# Nanobody swaps against ribosomal protein uS17

The target is the bacterial small ribosomal subunit protein uS17.

Target sequence: MTDKIRTVQGRVISDKMDKSFTIAIERKVKHPLLGKFIRRTTKLHVHDENNEARLGDWVEIKECRPVSKTKSWTLVRVVEKATIA

Starting nanobody, numbered sequentially rather than by an antibody scheme: QVQLQESGGGLVQPGGSLRLSCAASGSTSDIIRMGWYRQAPGKQREQVATINTFGRTNYADSVKGRFTISRDNAKNTVYLQMNSLKPEDTAVYYCNAIWPEGYSTFWRSWGQGTQVTVSS

Predicted starting complex, target first:
Amino acid sequence: MTDKIRTVQGRVISDKMDKSFTIAIERKVKHPLLGKFIRRTTKLHVHDENNEARLGDWVEIKECRPVSKTKSWTLVRVVEKATIA
Amino acid sequence: QVQLQESGGGLVQPGGSLRLSCAASGSTSDIIRMGWYRQAPGKQREQVATINTFGRTNYADSVKGRFTISRDNAKNTVYLQMNSLKPEDTAVYYCNAIWPEGYSTFWRSWGQGTQVTVSS
Repeated sequence: MTDKIRTVQGRVISDKMDKSFTIAIERKVKHPLLGKFIRRTTKLHVHDENNEARLGDWVEIKECRPVSKTKSWTLVRVVEKATIA
Repeated sequence: QVQLQESGGGLVQPGGSLRLSCAASGSTSDIIRMGWYRQAPGKQREQVATINTFGRTNYADSVKGRFTISRDNAKNTVYLQMNSLKPEDTAVYYCNAIWPEGYSTFWRSWGQGTQVTVSS
């Protein structure tokens, strides 16, 4: 059985903006012309009302109503904080 | 499309161990995360453990320290090592996989499940 999901997890790769961050979701895909596997990254912009997420954090996000021309996701929780030396 | 096949369930005594396996087939290069869930009779399906392609894991509090999820990327297979089993671990265990389609759509595929029964 297969269904659509509205939540995903990824690593925060940018937290430069107030109340928002970017996450990365990486995968391997087979190149349609070359036939070898390449690494692809899906980047999503995420609303973070309380500025909870920081660079390097693993987070859970959910799909929300678009609030602008850019697709919108919102933070559900920080799953694991980044290790800072 | 991703298809999943679980194995390794069975009957075991309290304190015992089992190892579940879940082999993925189809468009396995699209998989971004795999996980194990379980459903006991009369209860909702609950997350047990997940693992992504970088080896990052998450566990339910009820199984931390007893269960270990692992992934063999060469075989596109995830395992759930279940130690110190308790009667409350009795459930049908389901494997799932998360995979993207396009840029903003994410799908979840489920296996058929494998029964784990912990009783004297």

All structures and binding outcomes here are computed, not measured.

## Mutant 1: Arg56Phe/Asn58Gln

In the binder's CDR2, Arg56 rests on target Trp58 and forms a salt bridge with Glu80, while Asn58 grazes target Gln9 and Val79. What verdict would you give Arg56Phe/Asn58Gln for binding?

Result: Favourable; predicted binding rises, and this becomes the baseline. Phe56 lies against target Trp58 and Glu80, and Gln58 hydrogen-bonds to Gln9 and contacts Val79. Aromatic packing and a longer amide may both help, but their shares cannot be separated here.

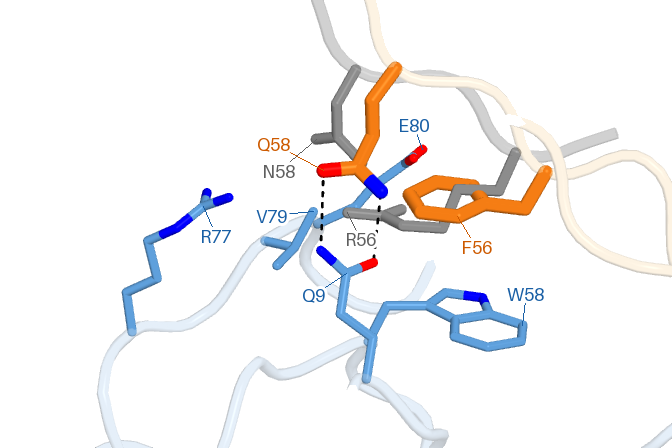
Arg56Phe/Asn58Gln near target Gln9, Trp58, Val79 and Glu80, with old side chains gray, new ones orange and target residues blue. Dashes in these pictures mark polar contacts in a single prediction; the text counts only contacts that most of the models share.

## Mutant 2: Phe54Val

Phe54, in CDR2, lies against target Glu26, Arg27, Lys28 and Arg39. How does Phe54Val affect recognition?

Result: Predicted recognition improves, and the swap joins the baseline. Val54 touches target Trp58 instead, and binder Thr53 moves its hydrogen bond from the target's Lys28 backbone to that of Glu26. A small side chain probably lets the loop settle better than a ring among charged residues does.

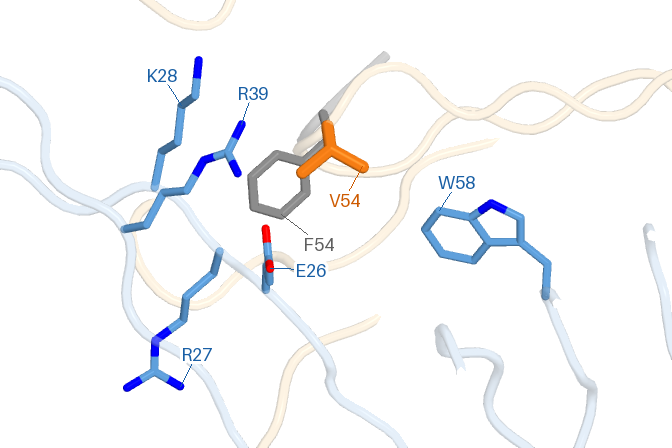
Phe54Val with target Glu26, Arg27, Lys28, Arg39 and Trp58.

## Mutant 3: Phe56Arg

The binder's Phe56 now covers target Trp58, Val79 and Glu80. Does restoring arginine improve binding?

Result: No, predicted binding is far worse, and Phe56 stays. The mutant has no reliable pose. Although arginine paired with target Glu80 in the starting design, the remodelled loop seems to depend on a ring against this largely nonpolar patch.

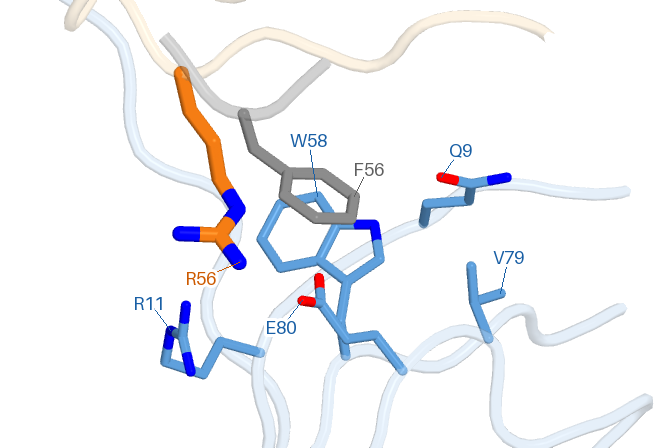
Phe56Arg with target Gln9, Trp58, Val79 and Glu80.

## Mutant 4: Val54Ile/Trp107His

Binder Val54 touches target Trp58, and Trp107 in CDR3 lies along target Thr2, Asp3 and Lys4. Is it correct that Val54Ile/Trp107His outperforms the baseline?

Result: Incorrect; it is predicted to underperform badly and is dropped. No convincing complex emerges. Histidine offers less packing surface and isoleucine may crowd CDR2, so either could be responsible.

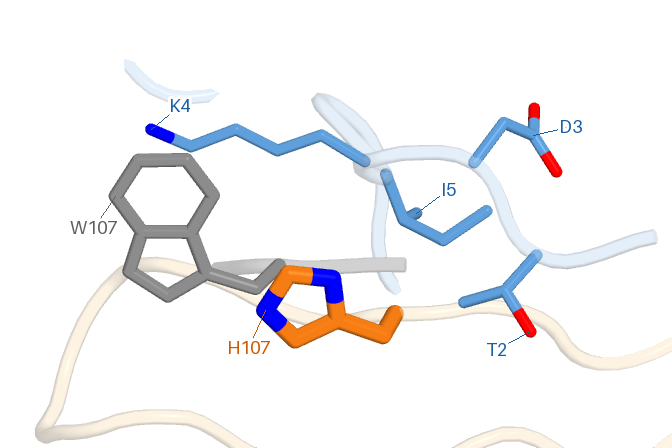
Trp107His with target Thr2, Asp3, Lys4 and Ile5.

## Mutant 5: Asp30Gly/Arg33Glu

In CDR1, Asp30 forms a salt bridge with target Arg27, and Arg33 leans on target Gln9. What is your verdict on Asp30Gly/Arg33Glu?

Result: Strongly unfavourable; predicted binding falls sharply, and neither swap is kept. The binder's placement becomes uncertain. Glycine cannot form the salt bridge and glutamate reverses a charge; either might unsettle the loop.

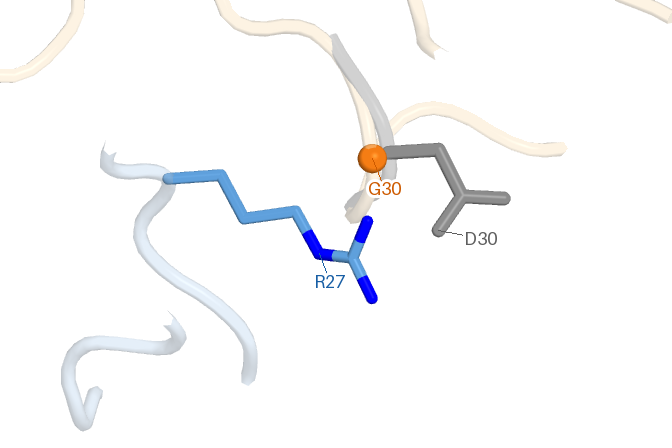
Asp30Gly laid onto the earlier design's pose, beside target Arg27.

## Mutant 6: Gln58Leu

The binder's Gln58 hydrogen-bonds to target Gln9 and touches Val79. What does Gln58Leu do to recognition?

Result: Predicted recognition suffers, so Gln58 stays. Leucine still touches target Val79 but cannot make the hydrogen bond. Binder Arg33 bonds to Gln9 instead, while Val54 loses target Trp58 and Phe56 loses Val79. The amide apparently helps hold CDR2 in place.

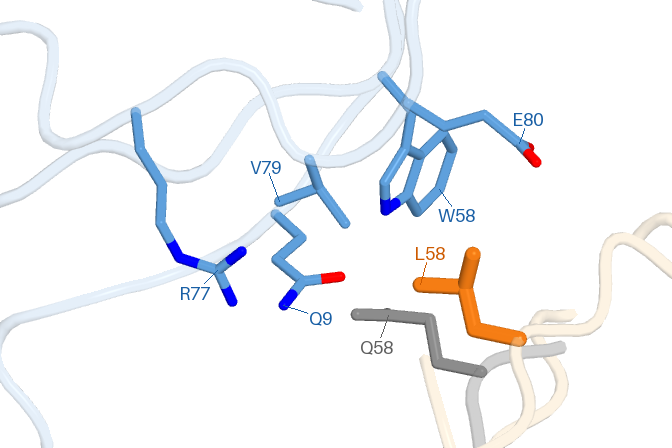
Gln58Leu with target Gln9, Trp58, Val79 and Glu80.

## Mutant 7: Asp30Glu/Arg108Asn

Binder Asp30 pairs with target Arg27. Arg108, in CDR3, makes a backbone hydrogen bond and a salt bridge with target Asp3 and touches Ile5. Does Asp30Glu/Arg108Asn improve binding?

Result: No, predicted binding is much worse, and the baseline stands. There is no dependable pose. Glutamate preserves the charge whereas asparagine removes one, making Arg108Asn a plausible but unproven cause.

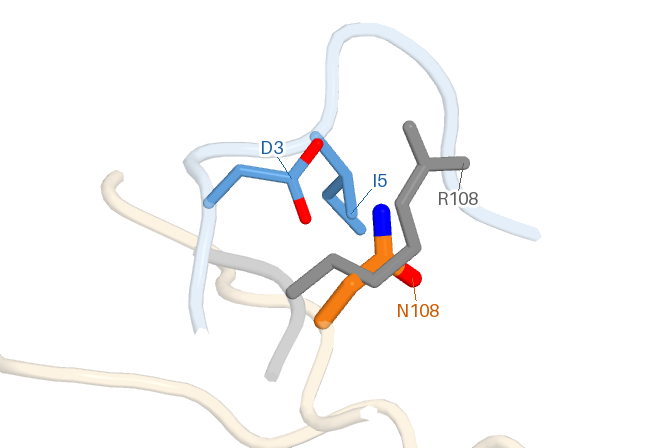
Arg108Asn with target Asp3 and Ile5.

## Mutant 8: Phe56Tyr

Binder Phe56 sits against target Trp58, Val79 and Glu80. Would it be correct to say Phe56Tyr beats the baseline?

Result: Incorrect; it underperforms in the prediction and is set aside. Tyrosine keeps target Trp58 and Glu80, adding a hydrogen bond to the latter, but loses Val79. Binder Ser29 and Thr53 also lose their packing on target Val29 and Arg27. Accommodating the hydroxyl may shift the binder, costing more than the bond returns.

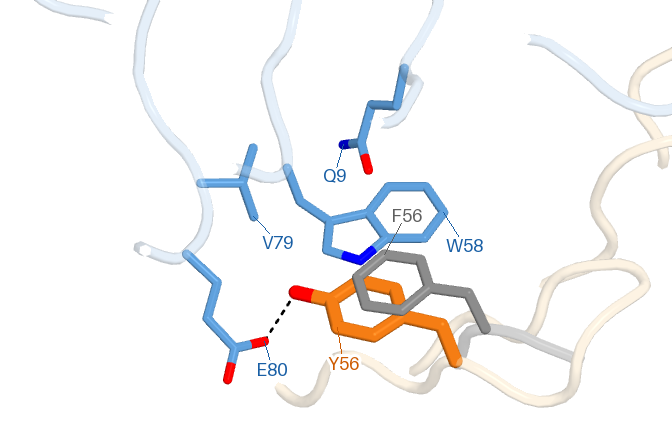
Phe56Tyr with target Gln9, Trp58, Val79 and Glu80.

## Mutant 9: Pro100Ile

Pro100, in CDR3, only brushes target Arg27. What verdict does Pro100Ile earn?

Result: Favourable; predicted binding goes up, and Ile100 enters the baseline. It packs against target Arg27 and Thr42, though binder Arg33 loses touch with Gln9. The branched hydrocarbon probably fills space that proline left open, and arginine's long aliphatic stem suits such a partner.

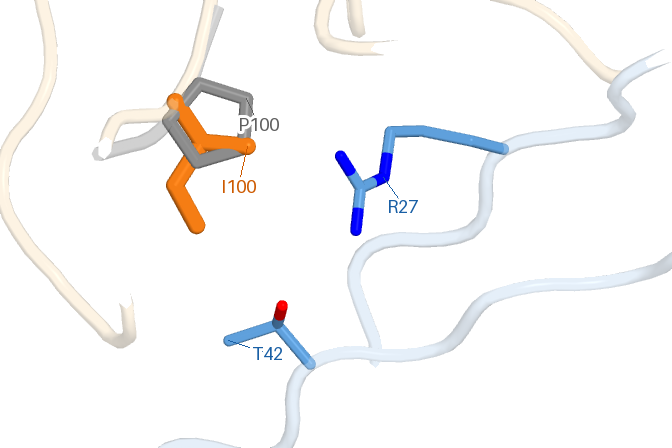
Pro100Ile with target Arg27 and Thr42.

## Mutant 10: Thr53Trp/Arg108Asn

Binder Thr53 hydrogen-bonds to the target's Glu26 backbone and touches Arg27. Binder Arg108 holds target Asp3 through both backbone and charge, and contacts Ile5. How does Thr53Trp/Arg108Asn affect recognition?

Result: Predicted recognition suffers greatly, and both swaps are discarded. Trp53 lies on target Arg27 and Lys28 without the hydrogen bond. Asn108 retains the backbone bond and Ile5 contact but no salt bridge. Both mutants containing Arg108Asn fare poorly, yet neither isolates it.

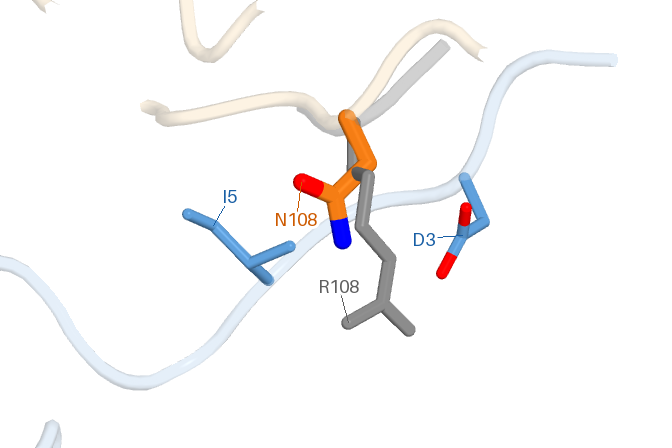
Arg108Asn beside target Asp3 and Ile5.

## Mutant 11: Ser29Asp

The binder's Ser29, in CDR1, touches the target's Val29. Does Ser29Asp improve binding?

Result: No, the prediction is roughly neutral, and Ser29 stays. Aspartate keeps the same contact and forms no salt bridge with nearby target Lys30, so its charge seems to add little.

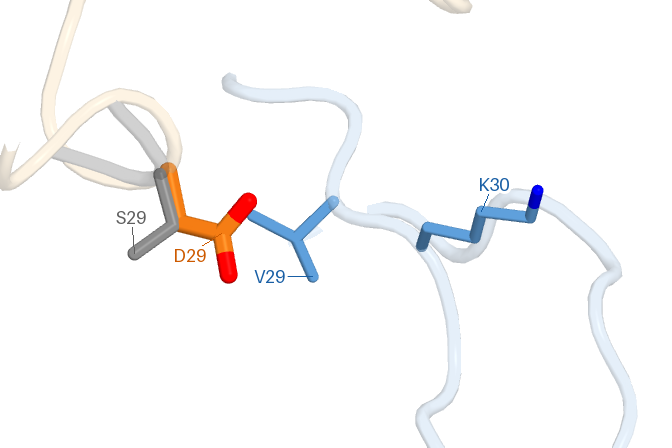
Ser29Asp with target Val29 and Lys30.

## Mutant 12: Phe106Ile

In CDR3, Phe106 makes a backbone hydrogen bond with target Ile5 and nestles among Ile5, Val8, Ile25, Leu44 and Trp73. Is it correct that Phe106Ile outperforms the baseline?

Result: Incorrect; predicted binding is far weaker, and Phe106 remains. The mutant finds no credible pose. Hydrophobicity alone appears insufficient: isoleucine probably lacks the reach and flat shape to fill this pocket.

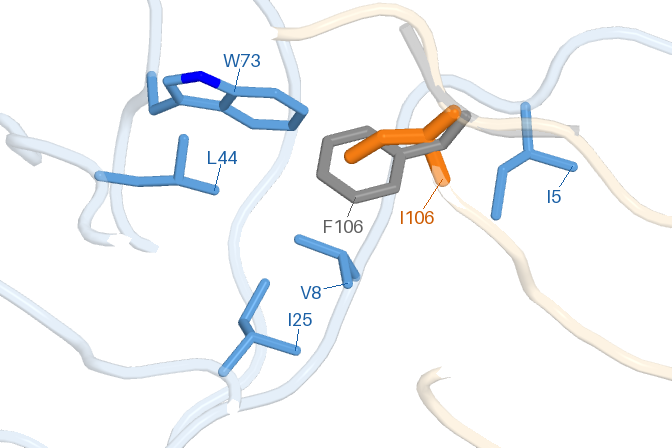
Phe106Ile with target Ile5, Val8, Ile25, Leu44 and Trp73.

## Mutant 13: Ser29Thr

Binder Ser29 again starts against target Val29. What verdict would you give Ser29Thr?

Result: Neutral; predicted binding is flat, and the baseline is unchanged. Threonine makes the same contact. With serine, aspartate and threonine performing alike, this position seems tolerant of small polar residues.

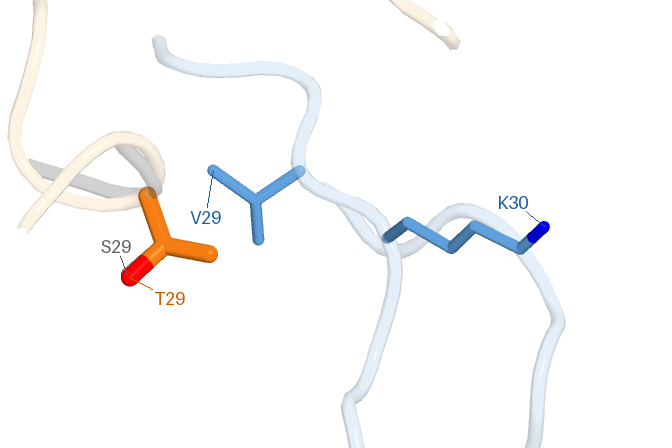
Ser29Thr with target Val29 and Lys30.

## Mutant 14: Ile98Leu

Ile98, in CDR3, rests on target Ile5. What is the effect of Ile98Leu on recognition?

Result: Predicted recognition suffers, so Ile98 stays. Leucine still touches Ile5, but binder Tyr103 loses its hydrogen bond to the target's Lys43 backbone, and Arg108 loses its salt bridge with Asp3. Isoleucine's branching near the backbone may help maintain the loop's shape.

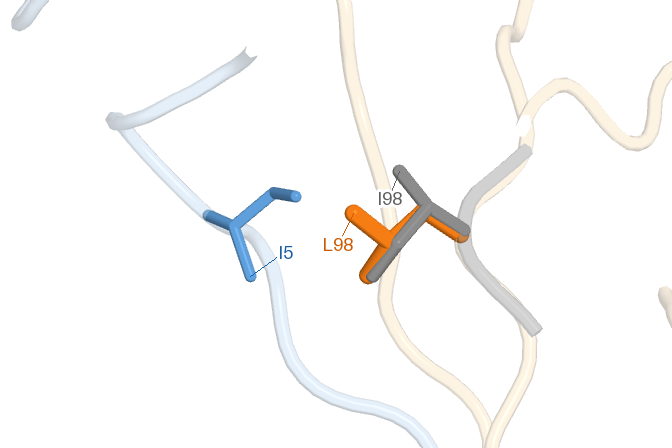
Ile98Leu with target Ile5.

## Mutant 15: Ile100Glu/Phe106Tyr

Binder Ile100 contacts target Arg27 and Thr42, while Phe106 occupies the pocket of target Ile5, Val8, Ile25, Leu44 and Trp73. Does Ile100Glu/Phe106Tyr improve binding?

Result: No, predicted binding is far worse, and neither swap survives. Glu100 gains a salt bridge with target Arg27 and a hydrogen bond to the Lys28 backbone, but leaves Thr42. Tyr106 keeps its backbone bond yet loses Leu44 and Trp73. Binder Arg33 regains target Gln9. The new polar bonds apparently cannot repay the lost packing, though the blame cannot be divided.

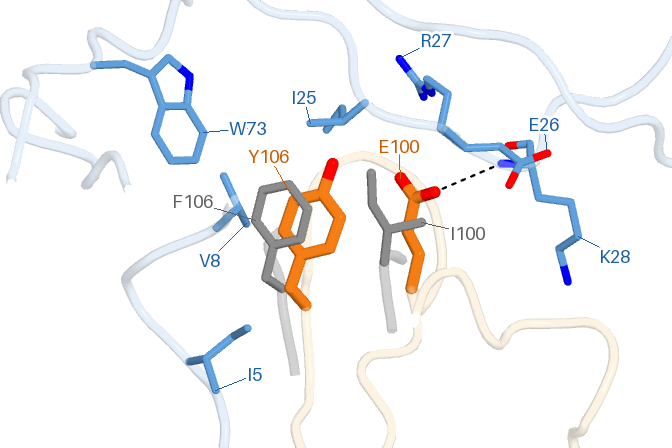
Ile100Glu/Phe106Tyr with target Ile5, Val8, Ile25, Arg27, Lys28 and Trp73.

## Mutant 16: Asn52Tyr

Asn52, in CDR2, makes only glancing contact with target Trp58. Is it correct that Asn52Tyr outdoes the baseline?

Result: Incorrect; predicted performance is on par, and Asn52 stays. Tyr52 packs on target Trp58 and Gln9 and hydrogen-bonds to Gln9. Binder Thr53 trades its hydrogen bond for packing on target Glu26 and Lys28, while Phe56 and Gln58 both lose Val79. Gains and losses seem to cancel.

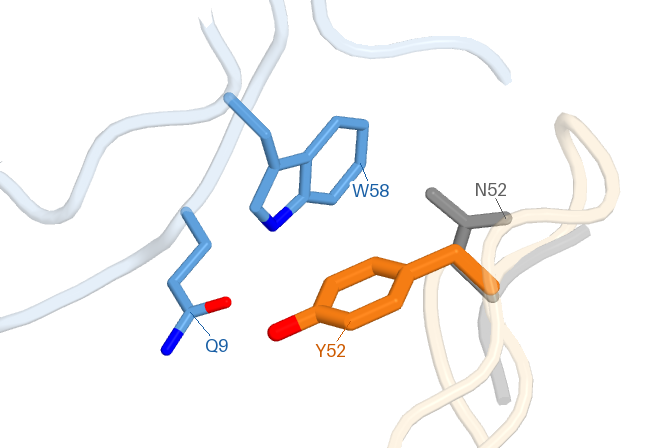
Asn52Tyr with target Gln9 and Trp58.

## Mutant 17: Val54Trp

Binder Val54 sits against target Trp58. What is your verdict on Val54Trp?

Result: Unfavourable; predicted binding goes down, and Val54 stays. Tryptophan leaves Trp58 for target Glu26, Lys28 and Arg39, much where phenylalanine lay, again suggesting that large rings fit poorly. Binder Arg108 also loses its salt bridge with target Asp3, a distant change the local contacts do not explain.

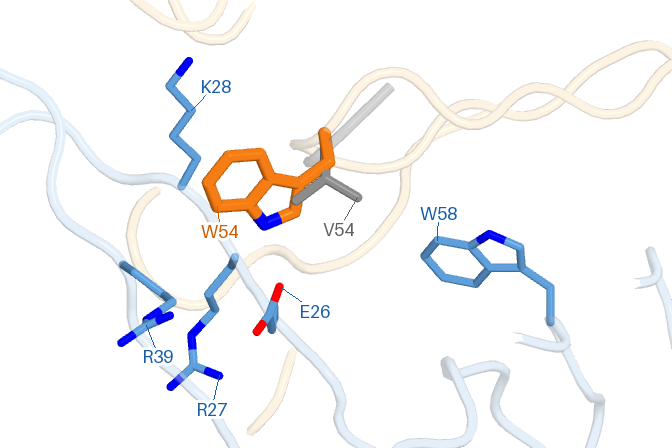
Val54Trp with target Glu26, Arg27, Lys28, Arg39 and Trp58.

## The final design

The best design is mutant 9, carrying Phe54Val/Arg56Phe/Asn58Gln/Pro100Ile. It is predicted to bind far better than the start, with moderate confidence in the modelled interface.

Final sequence: QVQLQESGGGLVQPGGSLRLSCAASGSTSDIIRMGWYRQAPGKQREQVATINTVGFTQYADSVKGRFTISRDNAKNTVYLQMNSLKPEDTAVYYCNAIWIEGYSTFWRSWGQGTQVTVSS

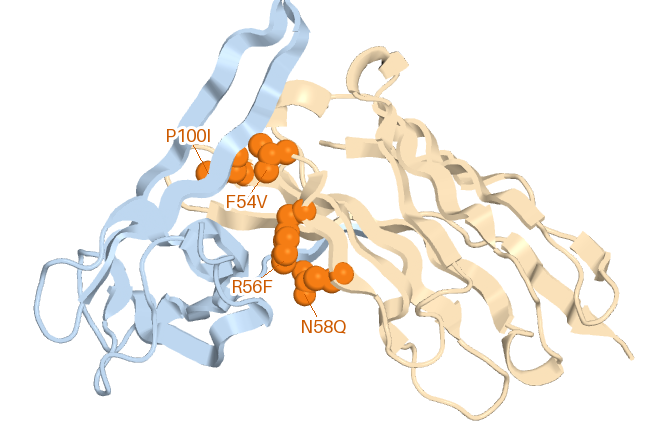
The final complex, with the target pale blue, the binder pale orange and side chains that differ from the start as orange spheres.

## What this target wants from a binder

The predictions favour a CDR3 anchored by Phe106 in the hydrophobic pocket of target Ile5, Val8, Ile25, Leu44 and Trp73. Binder residues 106 to 110 run along the target's N-terminus, held by backbone hydrogen bonds. Trp107 and the Arg108 salt bridge to target Asp3 look worth keeping, though neither is tested alone. Isoleucine suits both position 98, against target Ile5, and position 100, against Arg27 and Thr42.

In CDR2, they favour a compact valine at 54 and phenylalanine at 56 against target Trp58, with glutamine at 58 bonding to Gln9. Positions 29 and 52 tolerate the swaps tried without gaining from them.

They disfavour large rings at 54, arginine or tyrosine at 56, leucine at 58 or 98, and isoleucine at 106. Above all, they argue against giving up snug nonpolar packing for an extra hydrogen bond or salt bridge.